Client: Which surface does my nanobody cover on this Klebsiella helix-turn-helix transcriptional regulator?
Target: MNIKPSGELGKKLKSIRVSEGISQSVLSDLTGISISTIKKYESGIIEPGGVTLRRFTTHQSFKKYTLWLMSDETSEAAGQVAPRLNFDEGDTNEH
Starting nanobody: QVQLVESGGGLVQAGGSLRLSCAASGFTVSSYWMHWYRQAPGKEREWVAAITAGDGITHYADSVKGRFTISRDNAKNTVYLQMNSLKPEDTAVYYCNVGIPQRGGTLADYWGQGTQVTVSS

Backbone model:
Amino acid sequence: MNIKPSGELGKKLKSIRVSEGISQSVLSDLTGISISTIKKYESGIIEPGGVTLRRFTTHQSFKKYTLWLMSDETSEAAGQVAPRLNFDEGDTNEH
Amino acid sequence: QVQLVESGGGLVQAGGSLRLSCAASGFTVSSYWMHWYRQAPGKEREWVAAITAGDGITHYADSVKGRFTISRDNAKNTVYLQMNSLKPEDTAVYYCNVGIPQRGGTLADYWGQGTQVTVSS
């Protein structure tokens, strides 16, 4: 039984946004997702659904993160990268 | 030190053109998204345009699409906003902005001083 942790995709979306240096307001304008919904994803109150994930994975500026967003993998040959300064790998790591 | 210095504002008649410049120091302009914002008197600051890190893809607010062009010159570490077909509604102080990611998932926002654009009818 594989149960996905609550808020994990929202944290990844935040990492993409912050690594690109854009505000939640600009992200809302770029993706068409309301700013209130973006806030709820990034705080973990709700999980992004398939429609939201498609908006990111098909977006010209964000589709390069598709492999990482969905599987934690990268591929230089396919132009698939992880965001720099990933939120989950930030300064809260004590190990 | 991160600095952004805008220039190129001025008074221009409706239908005219201006090119704004944002000279950056303390970081490389191609490493981060660069933005133009504007603020008219008594209004909230509004986003105008962005150019993406690396590949330089451009994005625009609907109100300026087809009239404004954001670009950058990496050799001069400078971002530009070419404004054509100017309207009185474009009158505002224009600001250059960069958000630089920090450890812990926050952004450090840097703003220039702004440059005034006034479009007379």

Consultant: A patch of helices and adjoining loops. Numbering each chain sequentially, the binder's W33 in CDR1 lies against target E20, I22, L30, S61 and F62. Binder H35 and framework W47 cover target V26, CDR2 meets target Q60 and S61, and CDR3 crosses target V18 to I22. All structures and binding outcomes here are computed, not measured.

Client: Tighter or looser binding after G105Y in the binder?

Consultant: Tighter, by prediction. This CDR3 glycine only grazes target K14 and V18, whereas tyrosine rests against K14, probably covering its hydrocarbon stem. This becomes the working design.

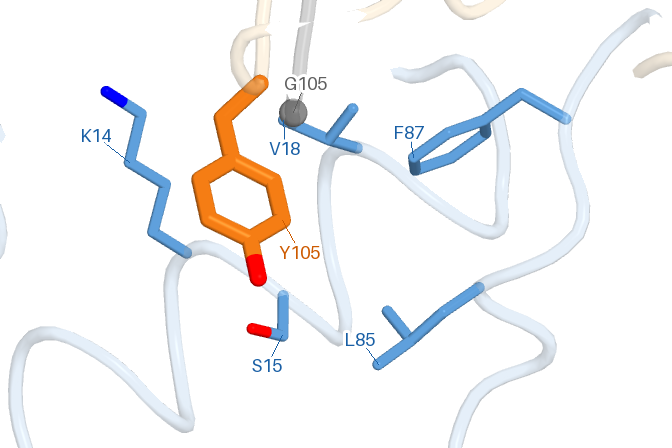
G105Y near target K14 and V18, with the old side chain gray, the new one orange and target residues blue. Dashes in these pictures mark polar contacts in a single prediction; the text counts only contacts that most of the models share.

Client: Is the P101Y variant worse at binding than the working design?

Consultant: Yes, far worse in the model. The CDR3 proline nestles against target V18, G21 and F87, while the tyrosine variant has no reliable placement. Proline's ring may hold the loop in shape, so it stays.

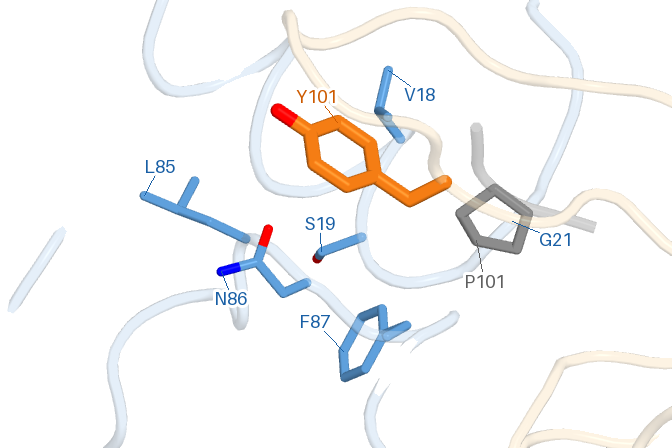
P101Y beside target V18, G21 and F87.

Client: Does P101N make this binder stickier?

Consultant: No, it is predicted to be less sticky. Proline's contacts again give way to an uncertain complex. Asparagine is much smaller than tyrosine, so bulk alone seems an unlikely explanation.

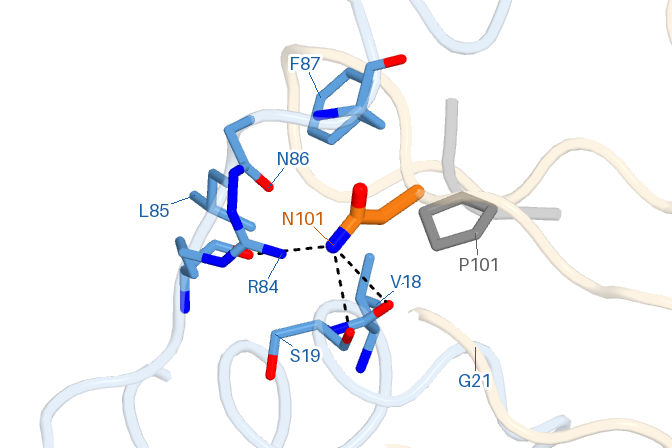
P101N with target V18, G21 and F87.

Client: Is Y105R harmful or helpful to the complex?

Consultant: Neither; it computes as roughly neutral. Arginine keeps tyrosine's contact with target K14 and adds a hydrogen bond to target S15. Reach may matter more here than aromaticity. Tyrosine remains.

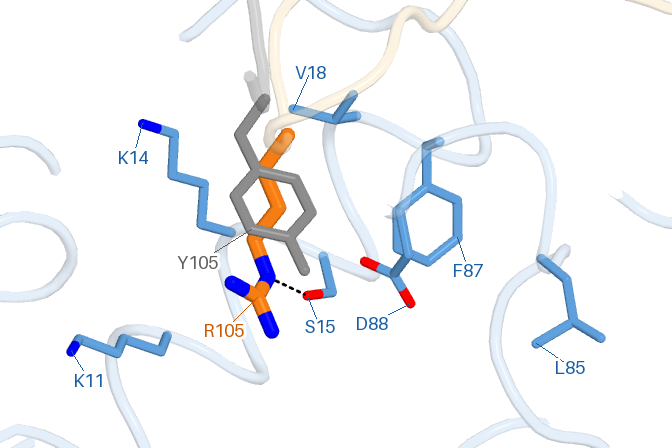
Y105R near target K14 and S15.

Client: Tighter or looser with W33Y?

Consultant: Much looser, the model says. Tryptophan hydrogen-bonds to target E20, including its backbone, and fits against I22, L30, S61 and F62. Tyrosine yields no dependable complex, presumably because its smaller ring cannot combine that coverage and bonding geometry. We keep W33.

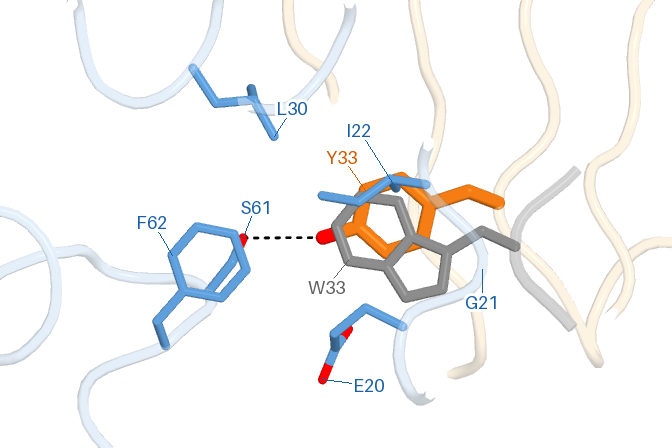
W33Y among target E20, I22, L30, S61 and F62.

Client: Does P101S bind worse than the working design?

Consultant: Yes, predicted binding is far worse. Without proline against target V18, G21 and F87, the binder cannot be placed with confidence. A small polar side chain apparently cannot replace the ring either.

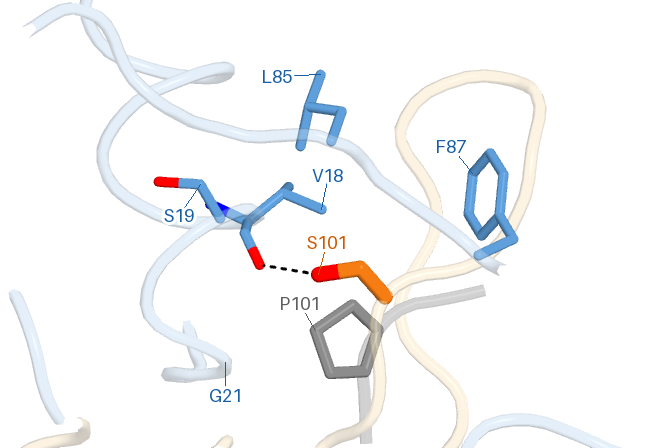
P101S alongside target V18, G21 and F87.

Client: Does I57L/L107I make it stickier?

Consultant: Yes, stickier in the prediction, and both carry forward. Position 57 in CDR2 still touches target Q60, and 107 in CDR3 still covers target V18, G21 and I22, while binder P101 loses target F87. These contacts don't explain the gain, and neither substitution can be credited alone.

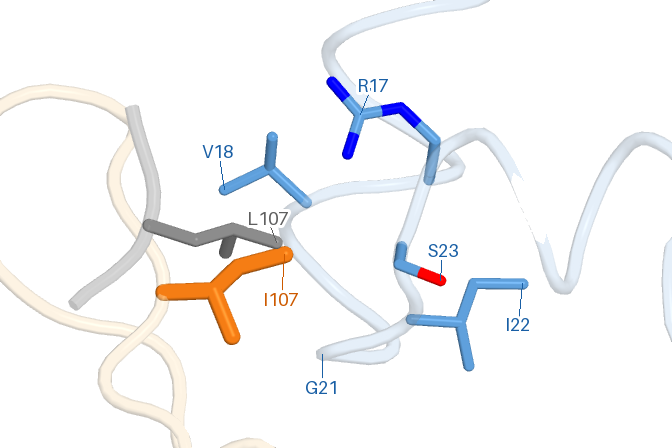
L107I next to target V18, G21 and I22.

Client: Is T106I harmful or helpful?

Consultant: Neither, as modelled. Threonine and isoleucine both just skim target V18 from CDR3, so the extra hydrocarbon seems to find little to bury. The working design keeps threonine.

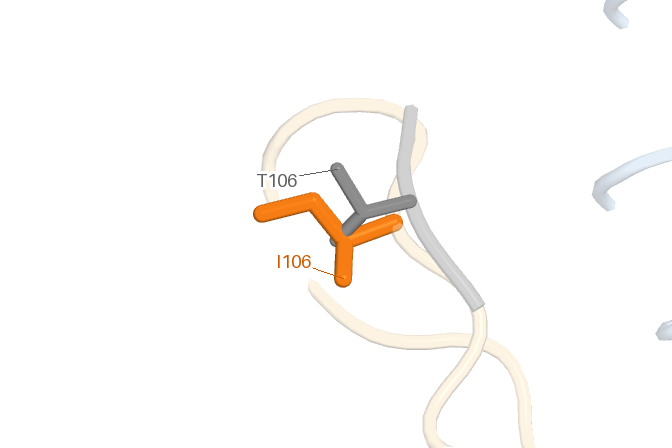
T106I, with no target residue close enough to draw.

Client: Tighter or looser after P101G?

Consultant: Far looser, by prediction. Proline sits against target S19 and G21 in this design; glycine merely brushes V18 and N86, and binder Y105 loses target F87. That wider effect fits proline bracing the loop, and it stays.

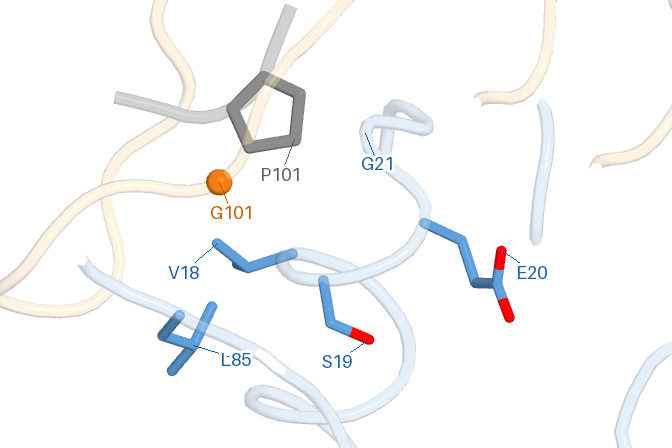
P101G near target V18, S19 and G21.

Client: Is the I107N variant a worse binder?

Consultant: Yes, it is expected to be worse. Asparagine still meets target V18 and G21, but trades isoleucine's nonpolar contact with target I22 for a hydrogen bond to its backbone. That probably doesn't repay burying a polar group. Isoleucine stays.

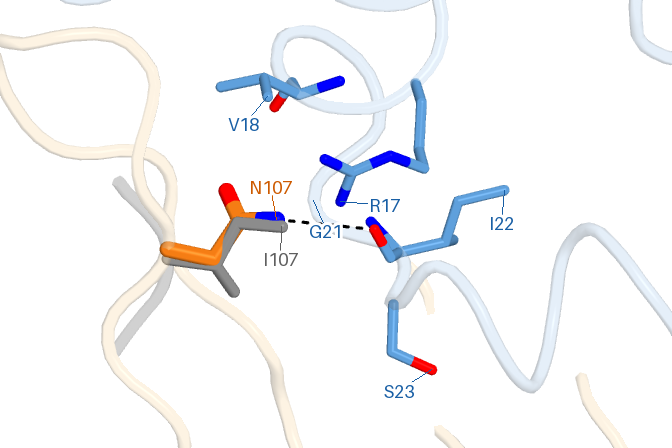
I107N against target V18, G21 and I22.

Client: Does D109F make the binder stickier?

Consultant: Yes, the model makes it stickier. This CDR3 aspartate has no lasting target contact, whereas phenylalanine settles onto target I22 and S23, likely burying more nonpolar surface. It joins the working design.

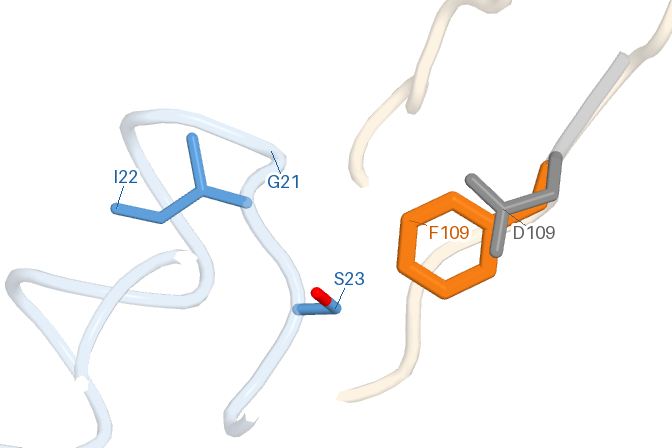
D109F beside target I22 and S23.

Client: Is L57I/R103N harmful or helpful?

Consultant: The pair is predicted to be about neutral. Position 57 touches target Q60 either way. In CDR3, arginine's contact with target F87 becomes an asparagine hydrogen bond to that residue's backbone, and binder P101 regains F87. The changes may offset one another; neither substitution is kept.

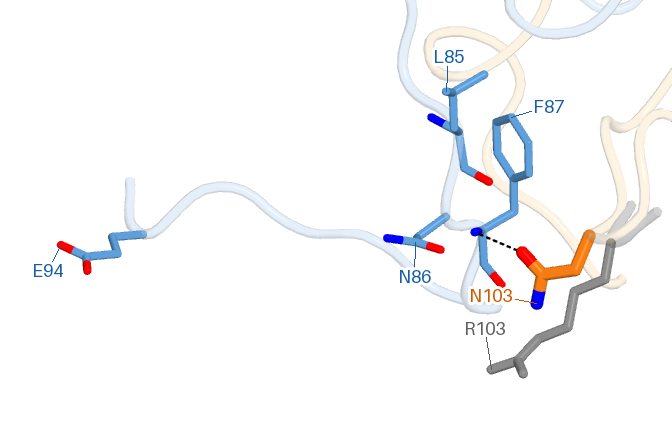
R103N near target N86 and F87.

Client: Tighter or looser with H35R/F109P?

Consultant: Much looser in the calculation, so both are dropped. Binder H35 in CDR1 touches target V26, and F109 covers target I22 and S23, but the variant has no trustworthy placement. Arginine could crowd the interface or proline could distort CDR3; this candidate cannot separate them.

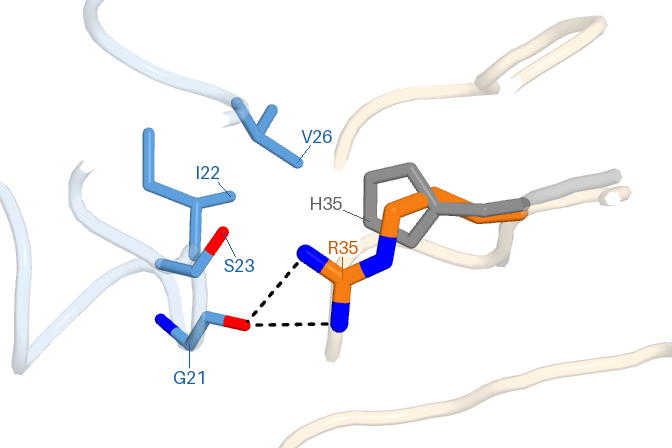
H35R with target I22, S23 and V26.

Client: Does I107G bind worse than the working design?

Consultant: Yes, far worse by prediction. Glycine removes the side chain covering target V18, G21 and I22, and the complex becomes uncertain. Together with asparagine, this suggests the spot needs nonpolar bulk, so isoleucine remains.

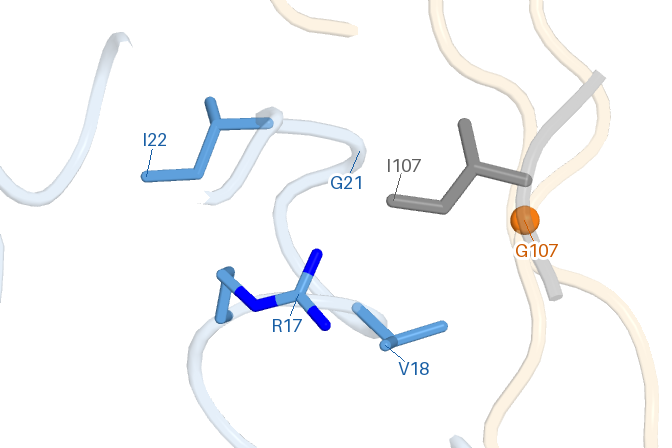
I107G near target V18, G21 and I22.

Client: With F109 now present, does T106I make it stickier?

Consultant: Yes, this time it is predicted to be stickier, and it carries forward. Position 106 still only skims target V18, but its neighbours shift. Binder R103 forms a salt bridge with target D88, binder G104 makes a backbone-to-backbone hydrogen bond with target N86, and binder Y105 gains target V18, while binder I107 loses target I22. I infer an indirect effect on loop shape that depends on the surrounding sequence.

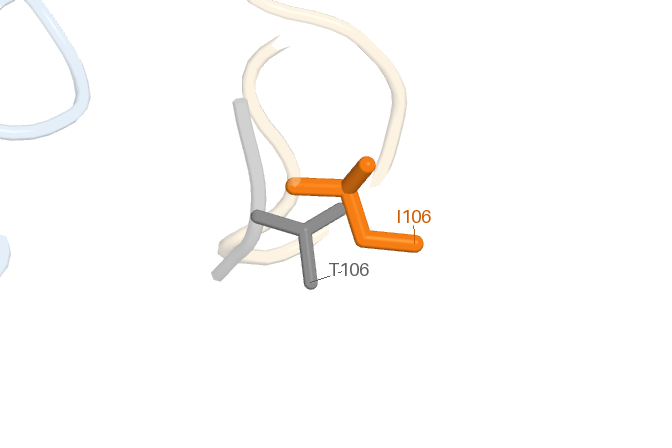
T106I, with no target residue near enough to be shown.

Client: Is Y105W harmful or helpful?

Consultant: Neither; the predictions are comparable. Tryptophan retains tyrosine's contacts with target K14, V18, L85 and F87 and adds S15, while binder R103 gains a salt bridge to target D91. The extra contacts bring no clear computed benefit, so tyrosine stays.

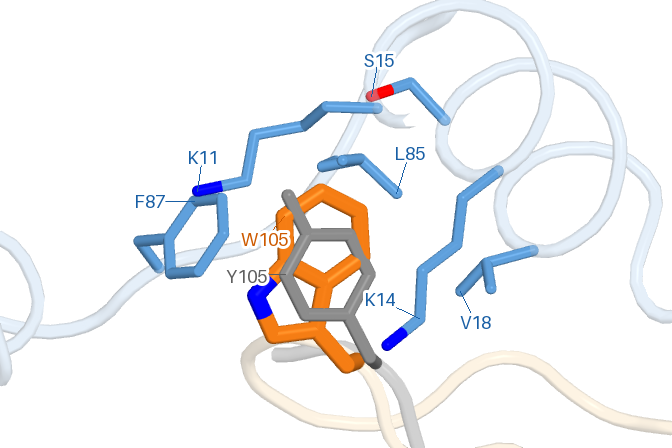
Y105W among target K14, S15, V18, L85 and F87.

Client: Which design comes out best overall?

Consultant: The one carrying I57L/G105Y/T106I/L107I/D109F. It is predicted to bind far better than the start, with a confidently modelled interface.
Final nanobody: QVQLVESGGGLVQAGGSLRLSCAASGFTVSSYWMHWYRQAPGKEREWVAAITAGDGLTHYADSVKGRFTISRDNAKNTVYLQMNSLKPEDTAVYYCNVGIPQRGYIIAFYWGQGTQVTVSS

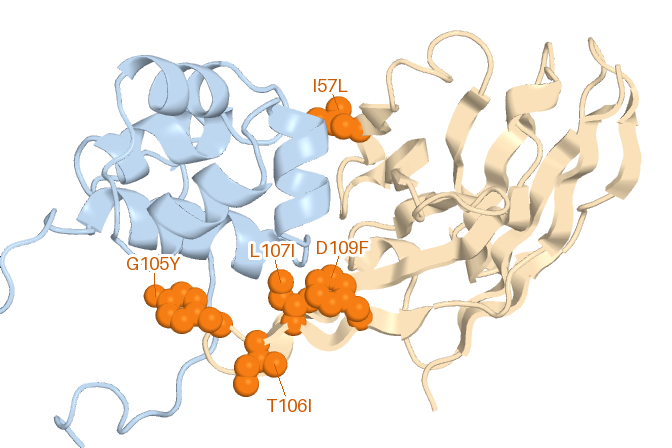
The whole final complex, with the target pale blue, the binder pale orange and side chains that differ from the start as orange spheres.

Client: So what does this target want from a binder?

Consultant: The predictions favor keeping the binder's W33, which pairs hydrogen bonding to target E20 with broad nonpolar contact, and P101, which probably shapes CDR3. Around them, binder H35 and W47 cover target V26, binder L57 meets target Q60, and binder H59 bonds to target S61, though none of these is varied alone.

In CDR3 they favor a large side chain at 105 reaching target K14, with tyrosine, arginine and tryptophan comparable; an aliphatic one at 107 over target V18 and G21; and phenylalanine at 109 on target I22 and S23. Isoleucine at 106 is favored once F109 is present, with binder R103 and G104 then engaging target D88 and N86.

They argue against tyrosine at 33, replacing P101, glycine or asparagine at 107, and the H35R/F109P pair. An added hydrogen bond is not enough by itself to improve predicted binding; covering the target's nonpolar surface while preserving loop shape appears to matter more.